Designing a minibinder against a Streptomyces DUF5133 protein

The target is a DUF5133 domain-containing protein from Streptomyces, or possibly one domain of it: MLMPDTSVITRLIARYRAQEHYVLAAPHDDSARRRFEDTAYTLCVLMCERTARDALLAAETYVGRRIRSAAPAVGEGAASGGR

The starting design is a 94-residue minibinder: SKKEKLVKKILKRLIKTYKEAKKSGKKEFQRKIASVLLKIYEILKENGFSKEEAKEIADLFEKALIELAKESKEQKEILKENFKAIKFLIEDMD

This is the structural model for those sequences.
């Protein structure tokens, strides 16, 4: 079974964090809150966790583990952000 | 068409994965379903399916798996949750 691509999970983490920041700064924007709740739900489902906090931790651990174990044989500067 | 043949191939793989995964405990079943649905999402995105086509395919696949899981409320709930998550990702396709 092929493992999920970490780029999808990485983008979802970034999306969650950006939406969380916006909702905290704009608490009365119901549309933004709904989008954030949808992102949080999606993350919980995909990481098999019941809370967004646990799901985010699991997602970051997964991406970090994949980065460490999948270290490129060629250490290029293009990989510096993820390496 | 090539898209139709690919969709049929993916569905066969999804059904096979479901049948193997249902032998597992709840956590492992959910993990296996999430994994295969994410892979299907990547395949649809990489092979030029439109957002609308991908939504229709996800709905079709969900209906097929729900029918297979009709005797298990737990599996149906897990399937519905995972398909909702995948449809959320599909809405973000350009």
């Amino acid at each position: 079974m092929l493992m999920p691509d970490t780029s999808v999970i990485t983008r979802l983490i970034a999306r969650y964090r950006a939406q969380e920041h916006y909702v905290l700064a704009a608490p009365h924007d119901d549309s933004a809150r709904r989008r954030f709740e949808d992102t949080a739900y999606t993350l919980c489902v995909l990481m098999c966790e019941r809370t967004a906090r646990d799901a985010l931790l699991a997602a970051e651990t997964y991406v970090g583990r994949r980065i460490r174990s999948a270290a490129p044989a060629v250490g290029e500067g293009a990989a510096s952000g993820g390496r | 068409s090539k898209k139709e043949k690919l969709v049929k191939k993916i569905l066969k793989r999804l059904i096979k994965t479901y049948k193997e995964a249902k032998k597992s405990g709840k956590k492992e079943f959910q993990r296996k379903i999430a994994s295969v649905l994410l892979k299907i999402y990547e395949i649809l995105k990489e092979n030029g399916f439109s957002k609308e086509e991908a939504k229709e395919i996800a709905d079709l696949f969900e209906k097929a798996l729900i029918e297979l899981a009709k005797e298990s409320k737990e599996q149906k709930e897990i399937l519905k949750e995972n398909f909702k998550a995948i449809k959320f990702l599909i809405e973000d396709m350009d």

The site is mostly helical. One stretch of the target supplies Val8, Ile9, Arg11, Leu12 and Arg15, and another supplies Asp38, Tyr41, Thr42, Val45 and Leu46, with Pro4, Asp5 and Cys48 in loops. The binder meets this surface with its second and fourth helices. Each chain has its own Tyr41.

All structures and outcomes here are computed rather than measured, so real binding may differ. Each round makes one or two replacements in the current lead, the best design so far, and is judged against it.

Round 1 makes Leu37→Met in the binder's second helix, which is predicted to stabilize the complex. Neither side chain holds a steady contact with the target. Elsewhere, binder Leu89 gains contact with target Val8, while binder Gln30 loosens from target Cys48 and binder Glu42 loses its hydrogen bond to the backbone of target Asp5. Flexible methionine may let the helices settle differently, though the contacts offer no direct explanation. Met37 is carried forward.

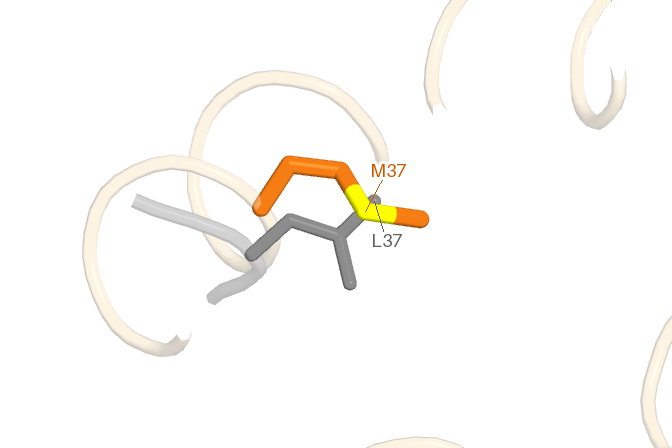
Leu37→Met, with the old side chain in gray and the new in orange; target residues, blue in these close-ups, are too distant to appear here. These views use one predicted model apiece and draw its polar contacts as dashes; the text follows the consensus of the predictions, so the two can differ.

Round 2 pairs Gln30→Tyr with Leu38→Phe in the second helix, and the predicted result is a much less stable complex. In the current lead, Gln30 grazes target Cys48 and Leu38 nestles against target Ile9 and Leu46. The variant cannot be placed reliably on the target. A rigid ring may fit that hydrophobic patch poorly, but the tyrosine could also be responsible.

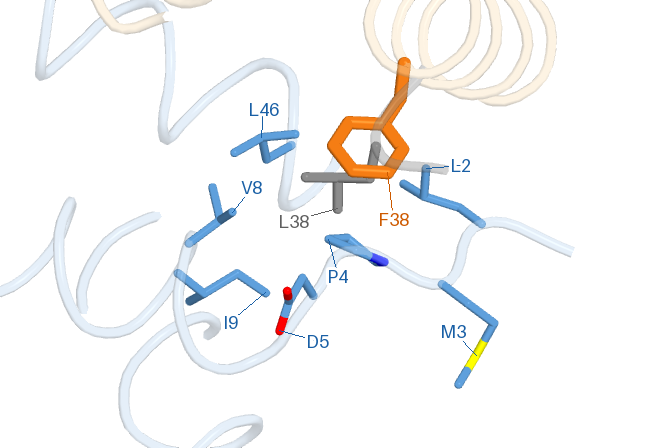
Leu38→Phe among target residues including Pro4, Val8, Ile9 and Leu46.

In round 3, the binder takes Tyr41→Phe in the second helix and Phe88→Trp in the fourth, a pair predicted to destabilize the complex. Position 41 still touches target Val8 without its hydroxyl. Trp88 keeps target Thr39 and Thr42 but trades Asp38 for Leu12 and Arg15. Binder Asp92 stops resting against that arginine, while binder Lys27 gains a hydrogen bond to the backbone of target Cys48. The larger ring may crowd Asp92, or the missing hydroxyl may matter.

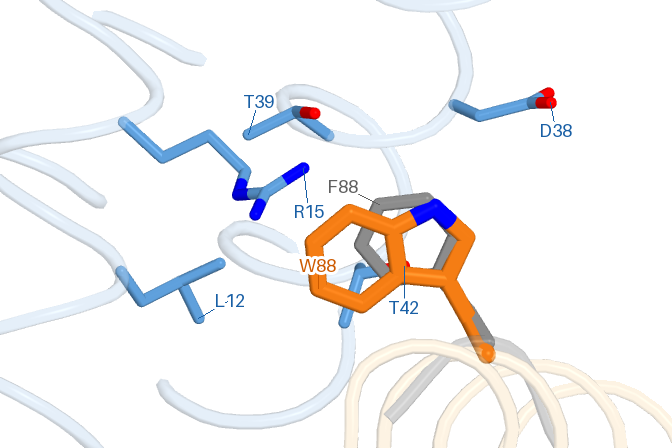
Phe88→Trp with target Leu12, Arg15, Asp38, Thr39 and Thr42.

Round 4 tries Lys45→Arg in the second helix, and predicted stability is essentially unchanged. Lys45 lies near the similarly positive target Arg11, whereas Arg45 has no lasting target contact. Binder Glu42 also recovers its hydrogen bond to the backbone of target Asp5. These shifts bring no clear benefit, and the current lead keeps its lysine.

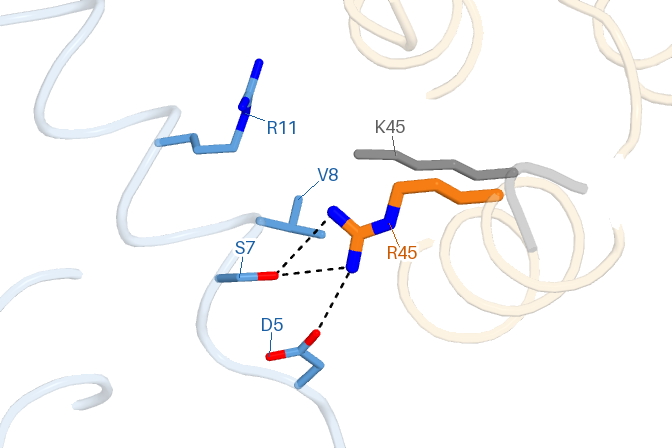
Lys45→Arg with target Asp5, Ser7, Val8 and Arg11.

Round 5 makes Phe88→Ala, which is predicted to destabilize the complex severely. The phenylalanine ring lies across target Asp38, Thr39 and Thr42, and with only a methyl group left, no dependable binding arrangement emerges. Because this replacement comes alone, it suggests that position 88 needs enough side chain to reach the target.

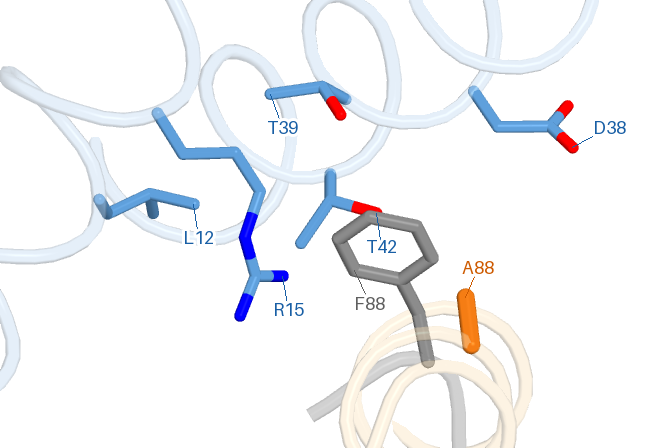
Phe88→Ala with target Leu12, Arg15, Asp38, Thr39 and Thr42.

Round 6 combines Lys27→Met and Glu42→Arg in the second helix. Together they are predicted to destabilize the complex. Position 27 has no steady target contact before or after. Glu42 sits near the negative target Asp5, and Arg42 leans against that residue without forming a salt bridge. Reversing the charge looks helpful on paper, so the contacts leave this loss unexplained.

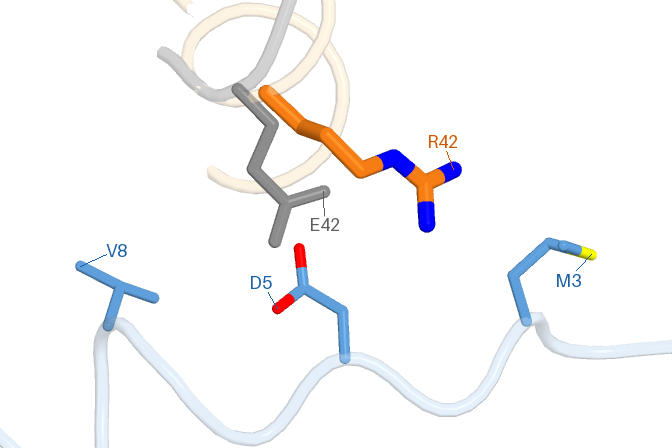
Glu42→Arg with target Met3, Asp5 and Val8.

Round 7 changes neighbors in the binder, Tyr41→Arg and Glu42→Leu, and a large destabilization is predicted. The variant has no well-defined position on the target. Leucine removes the like charge beside target Asp5, but arginine puts a charge where tyrosine covers the nonpolar target Val8. Losing that aromatic cover is a plausible cause, although the two effects cannot be separated.

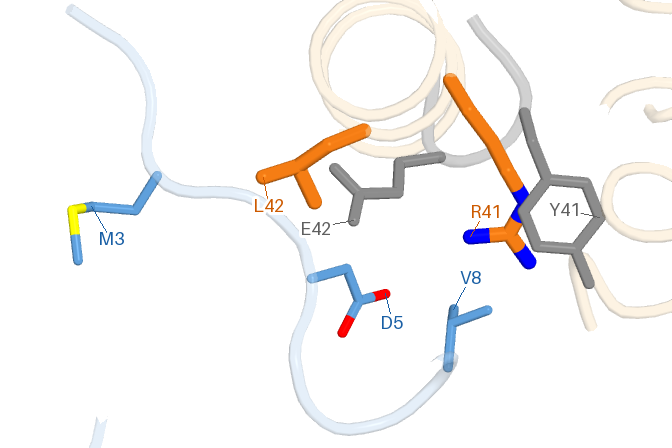
Binder Tyr41→Arg and Glu42→Leu with target Met3, Asp5 and Val8.

In round 8, Glu81→Phe and Ala85→Lys in the fourth helix are predicted to destabilize the complex greatly. Glu81 rests against target Tyr41 and Val45, and Ala85 tucks in among target Thr42, Val45 and Leu46. The new contacts cannot be modelled with confidence. An alanine so closely surrounded probably leaves little room for a long, charged lysine, and the ring at 81 may add to the trouble.

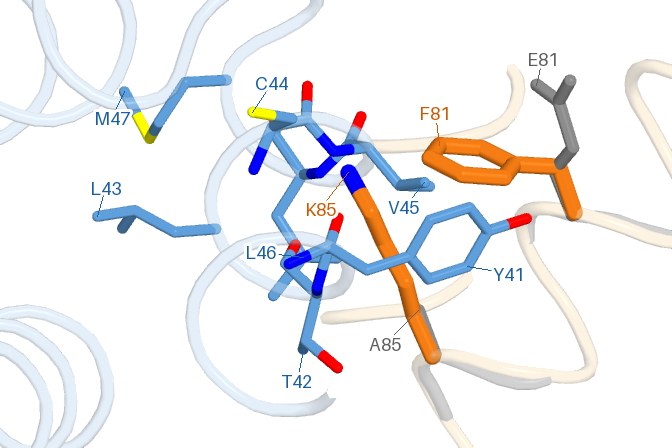
Ala85→Lys and Glu81→Phe, overlaid on the earlier design's pose, with target residues including Tyr41, Thr42, Val45 and Leu46.

Round 9 brings Lys39→Trp and Tyr41→Met to the binder's second helix, and the complex is predicted to be far less stable. Lys39 has no regular partner on the target, while the tyrosine touches target Val8. No trustworthy placement is found for the variant. Methionine may be a poor substitute for a flat ring, or the bulky tryptophan may disturb its surroundings.

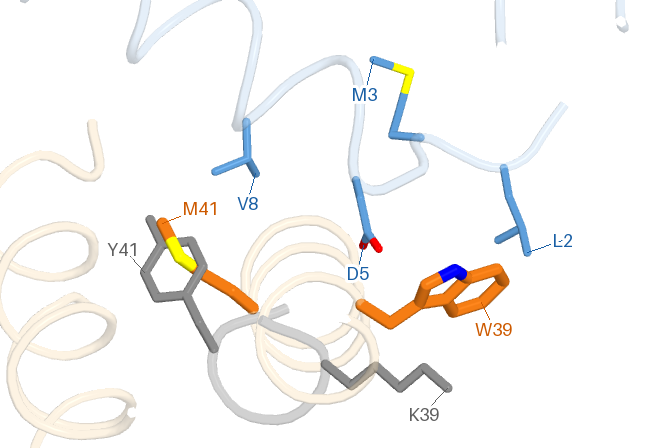
Binder Lys39→Trp and Tyr41→Met with target Leu2, Met3, Asp5 and Val8.

Round 10 joins Glu81→Phe to Ala85→Thr, a combination predicted to destabilize the complex sharply. How the variant sits on the target is uncertain. Threonine is smaller than lysine but branches near the backbone, which could crowd target Thr42, Val45 and Leu46. However, this round shares Phe81 with round 8, so neither proves that position 85 is at fault.

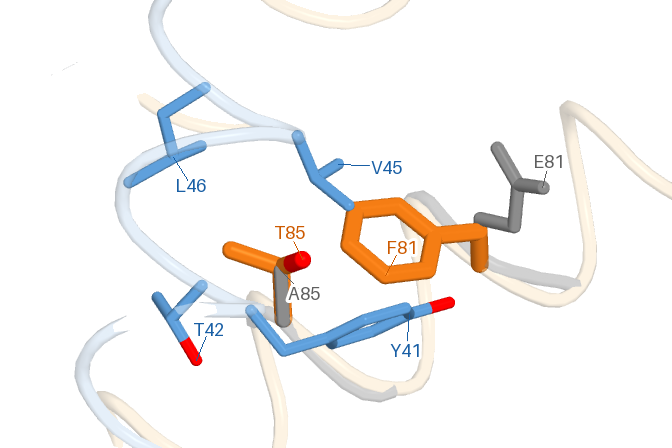
Glu81→Phe and Ala85→Thr, overlaid on the earlier design's pose, with target Tyr41, Thr42, Val45 and Leu46.

Round 11 makes Glu42→Ser and Glu81→Ala, which are predicted to stabilize the complex. Ser42 brushes target Asp5 and Val8 without bringing a negative charge up to the aspartate. Ala81 keeps the contact with target Val45 and gives up the one with target Tyr41. Relief of charge repulsion is a reasonable explanation, though either replacement could supply the gain. Both enter the current lead.

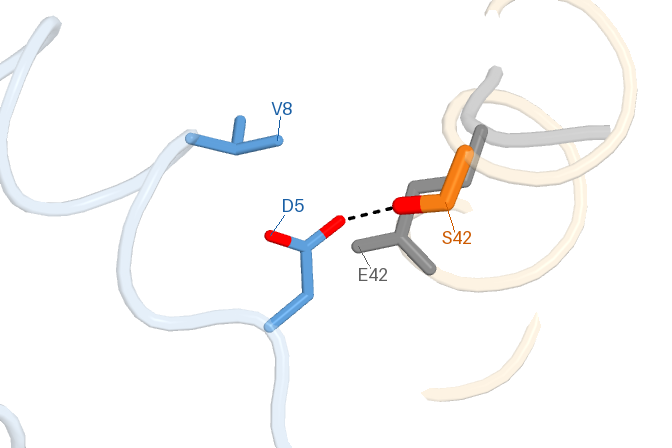
Glu42→Ser with target Asp5 and Val8.

Round 12 applies Ala81→Glu and Phe88→Lys, and the prediction is a less stable complex. Position 81 touches target Val45 either way. Phe88 spans target Arg15, Asp38, Thr39 and Thr42, whereas Lys88 reaches only Asp38, forming a salt bridge. Binder Leu89 also picks up target Leu46. The ion pair may not repay the lost nonpolar coverage, and restoring Glu81 may undo part of the previous gain.

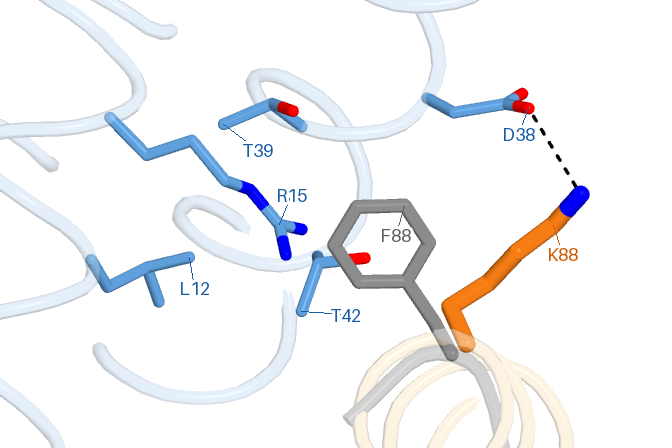
Phe88→Lys with target Leu12, Arg15, Asp38, Thr39 and Thr42.

In round 13, Ile43→Glu in the second helix and Ile86→Leu in the fourth are predicted to stabilize the complex. Neither position steadily touches the target in either design, yet binder Phe88 gains target Leu12 and binder Leu89 gains target Leu46. Glutamate and leucine both generally suit helices better than isoleucine does, so the benefit may come through the binder's own structure. Both replacements are kept.

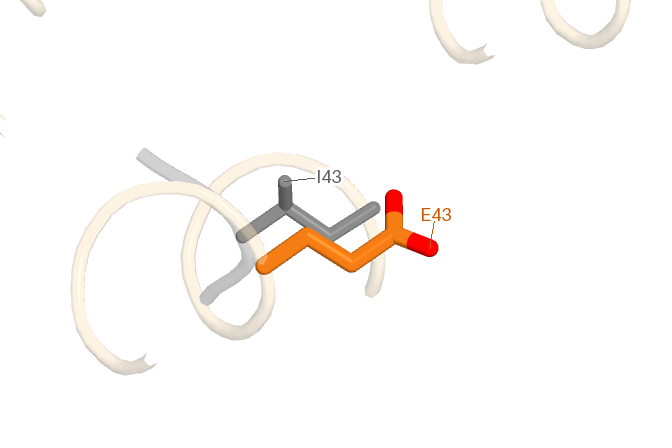
Ile43→Glu, with no target residue near enough to be drawn.

Round 14 tests Ser42→Phe with Ala81→Leu, and predicted stability falls steeply. In the current lead, Ser42 only skims target Asp5, and Ala81 lightly meets target Tyr41 and Val45. The variant finds no convincing fit. Light contact can look like spare room, but at least one of these positions seems unsuited to a large hydrophobic group.

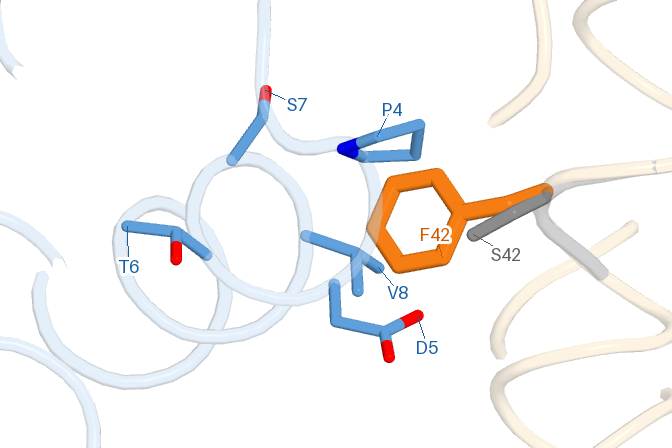
Ser42→Phe, overlaid on the earlier design's pose, with target Pro4, Asp5, Thr6, Ser7 and Val8.

Round 15 introduces Ser42→Arg and Asp92→Gly, which are predicted to destabilize the complex strongly. Asp92, near the end of the fourth helix, forms a salt bridge with target Arg15. Glycine cannot make that bridge and also tends to loosen helices. The variant's binding geometry is unresolved. Arginine beside target Asp5 is also part of the smaller loss in round 6, so both replacements may contribute.

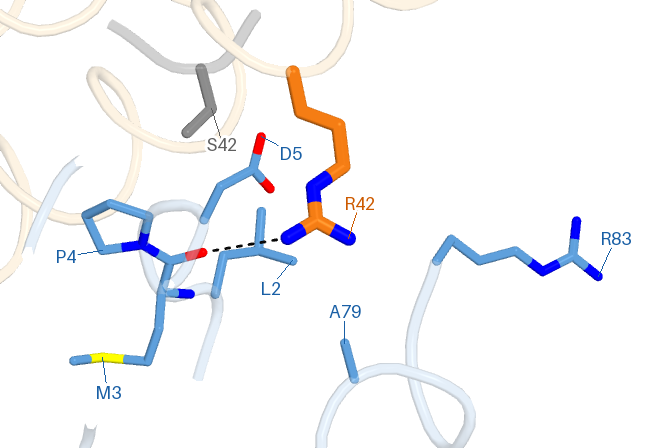
Ser42→Arg with target residues including Leu2, Met3, Pro4 and Asp5.

Round 16 pairs Lys45→Ile with Phe88→Leu, and a more stable complex is predicted. Ile45 makes no steady target contact, but it removes the positive charge near target Arg11. Leu88 retains only Asp38 from the ring's broad footprint on the target, while binder Leu89 gains target Thr42. Reduced repulsion may outweigh the lost contacts, or leucine may supply enough bulk while letting its neighbor settle closer. The current lead takes both.

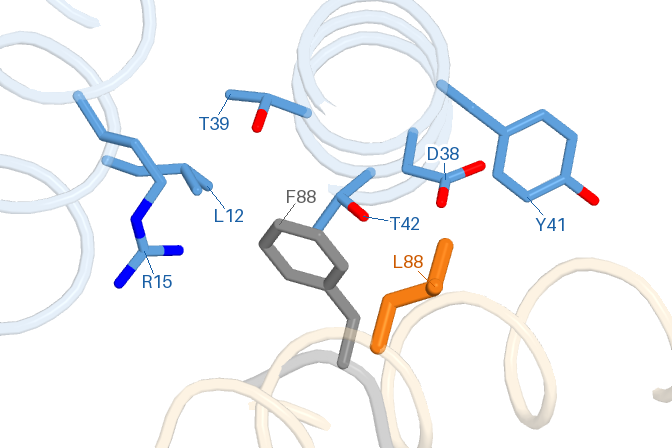
Phe88→Leu with target Leu12, Arg15, Asp38, Thr39, Tyr41 and Thr42.

Round 17 makes Leu38→Arg in the second helix and Lys84→Trp in the fourth, with a large predicted destabilization. Leu38 sits against target Val8, Ile9 and Leu46, and Lys84 lies along target Tyr41. The variant yields no reliable bound structure. Burying a charge in that hydrophobic patch would probably be costly, though the tryptophan may share the blame.

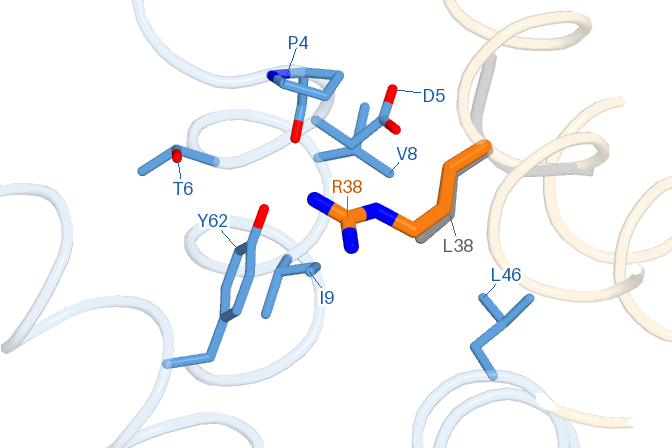
Leu38→Arg, overlaid on the earlier design's pose, with target residues including Pro4, Val8, Ile9 and Leu46.

In round 18, Arg31→Tyr in the second helix and Asn82→Val in the fourth are predicted to destabilize the complex. Tyr31 keeps target Cys48 and adds Met1, while Val82 stays on target Val45. Binder Lys27 and Gln30 gain contact with target Cys48, and Gln30 hydrogen-bonds to the backbone of target Val45. However, binder Ala85 and Leu89 both lose target Leu46. Gains at the rim apparently fail to make up for losses at the center.

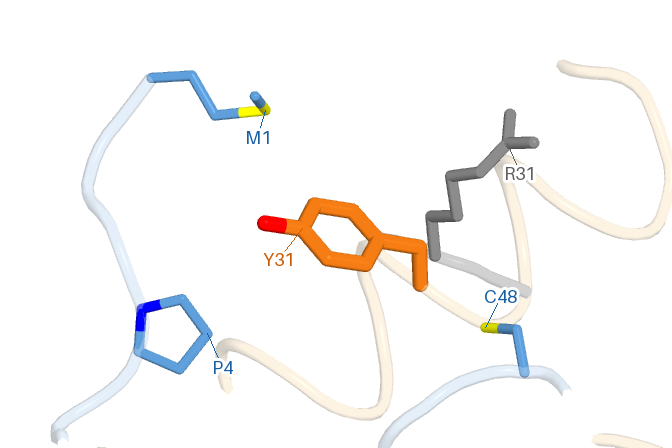
Arg31→Tyr with target Met1, Pro4 and Cys48.

Round 19 combines Met37→Leu and Leu38→His, which are predicted to destabilize the complex heavily. Met37 just reaches target Leu46, and Leu38 covers target Val8, Ile9 and Leu46. The variant's placement is too uncertain to describe. The first replacement reverses the gain of round 1, and the second offers a polar ring to a nonpolar surface, so both plausibly hurt.

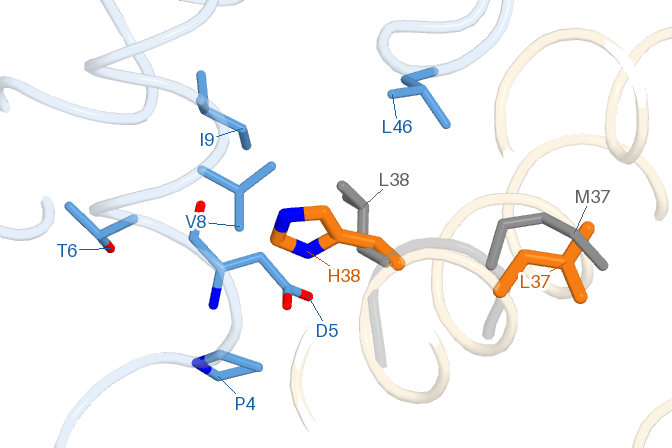
Leu38→His and Met37→Leu, overlaid on the earlier design's pose, with target residues including Val8, Ile9 and Leu46.

The best design overall is the one from round 16, carrying Leu37→Met, Glu42→Ser, Ile43→Glu, Lys45→Ile, Glu81→Ala, Ile86→Leu and Phe88→Leu. Its interface is modelled with confidence, and its complex is predicted to be far more stable than the starting one.

Its sequence is: SKKEKLVKKILKRLIKTYKEAKKSGKKEFQRKIASVMLKIYSELIENGFSKEEAKEIADLFEKALIELAKESKEQKEILKANFKALKLLIEDMD

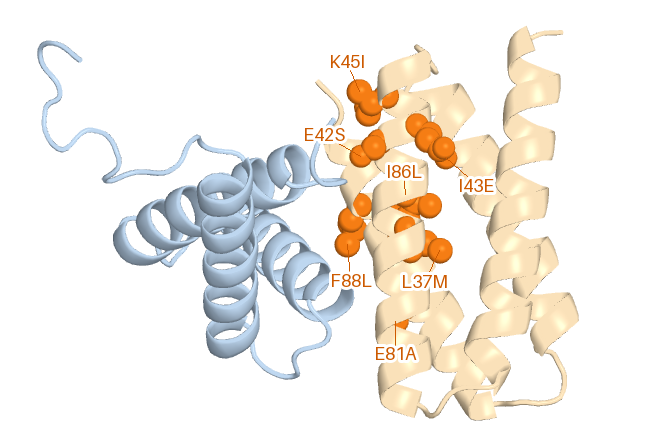
The whole final complex, with the target in pale blue, the binder in pale orange and the side chains that differ from the start as orange spheres.

Against this target, the predictions favor a closely fitted hydrophobic center. Binder Leu38 covers target Val8, Ile9 and Leu46, binder Ala85 fits against target Thr42, Val45 and Leu46, and binder Leu89 reaches target Val8, Leu12, Thr42 and Leu46. Binder Ala34 adds to the cover on target Leu46, as binder Tyr41 does on target Val8. Every variant that replaces the binder's Leu38, Tyr41 or Ala85 fares worse, though always alongside a second change. Position 88 appears to need a substantial nonpolar side chain such as leucine or phenylalanine. Alanine there is strongly disfavored, and tryptophan and lysine each appear in a losing pair.

Around that center, the favored design keeps the salt bridge from binder Asp92 to target Arg15, with binder Arg31, Asn82 and Lys84 resting on target Cys48, Val45 and Tyr41, respectively. It has small residues at binder positions 42 and 81, with Ser42 hydrogen-bonding to target Asp5, and an uncharged residue at 45. Positions with little or no target contact matter too, as Met37 and the pair Glu43 and Leu86 show. The predictions argue against charge or extra bulk in the center, large hydrophobic groups at binder positions 42 and 81, like charges beside target Asp5 and Arg11, and rim contacts that come at the expense of target Leu46.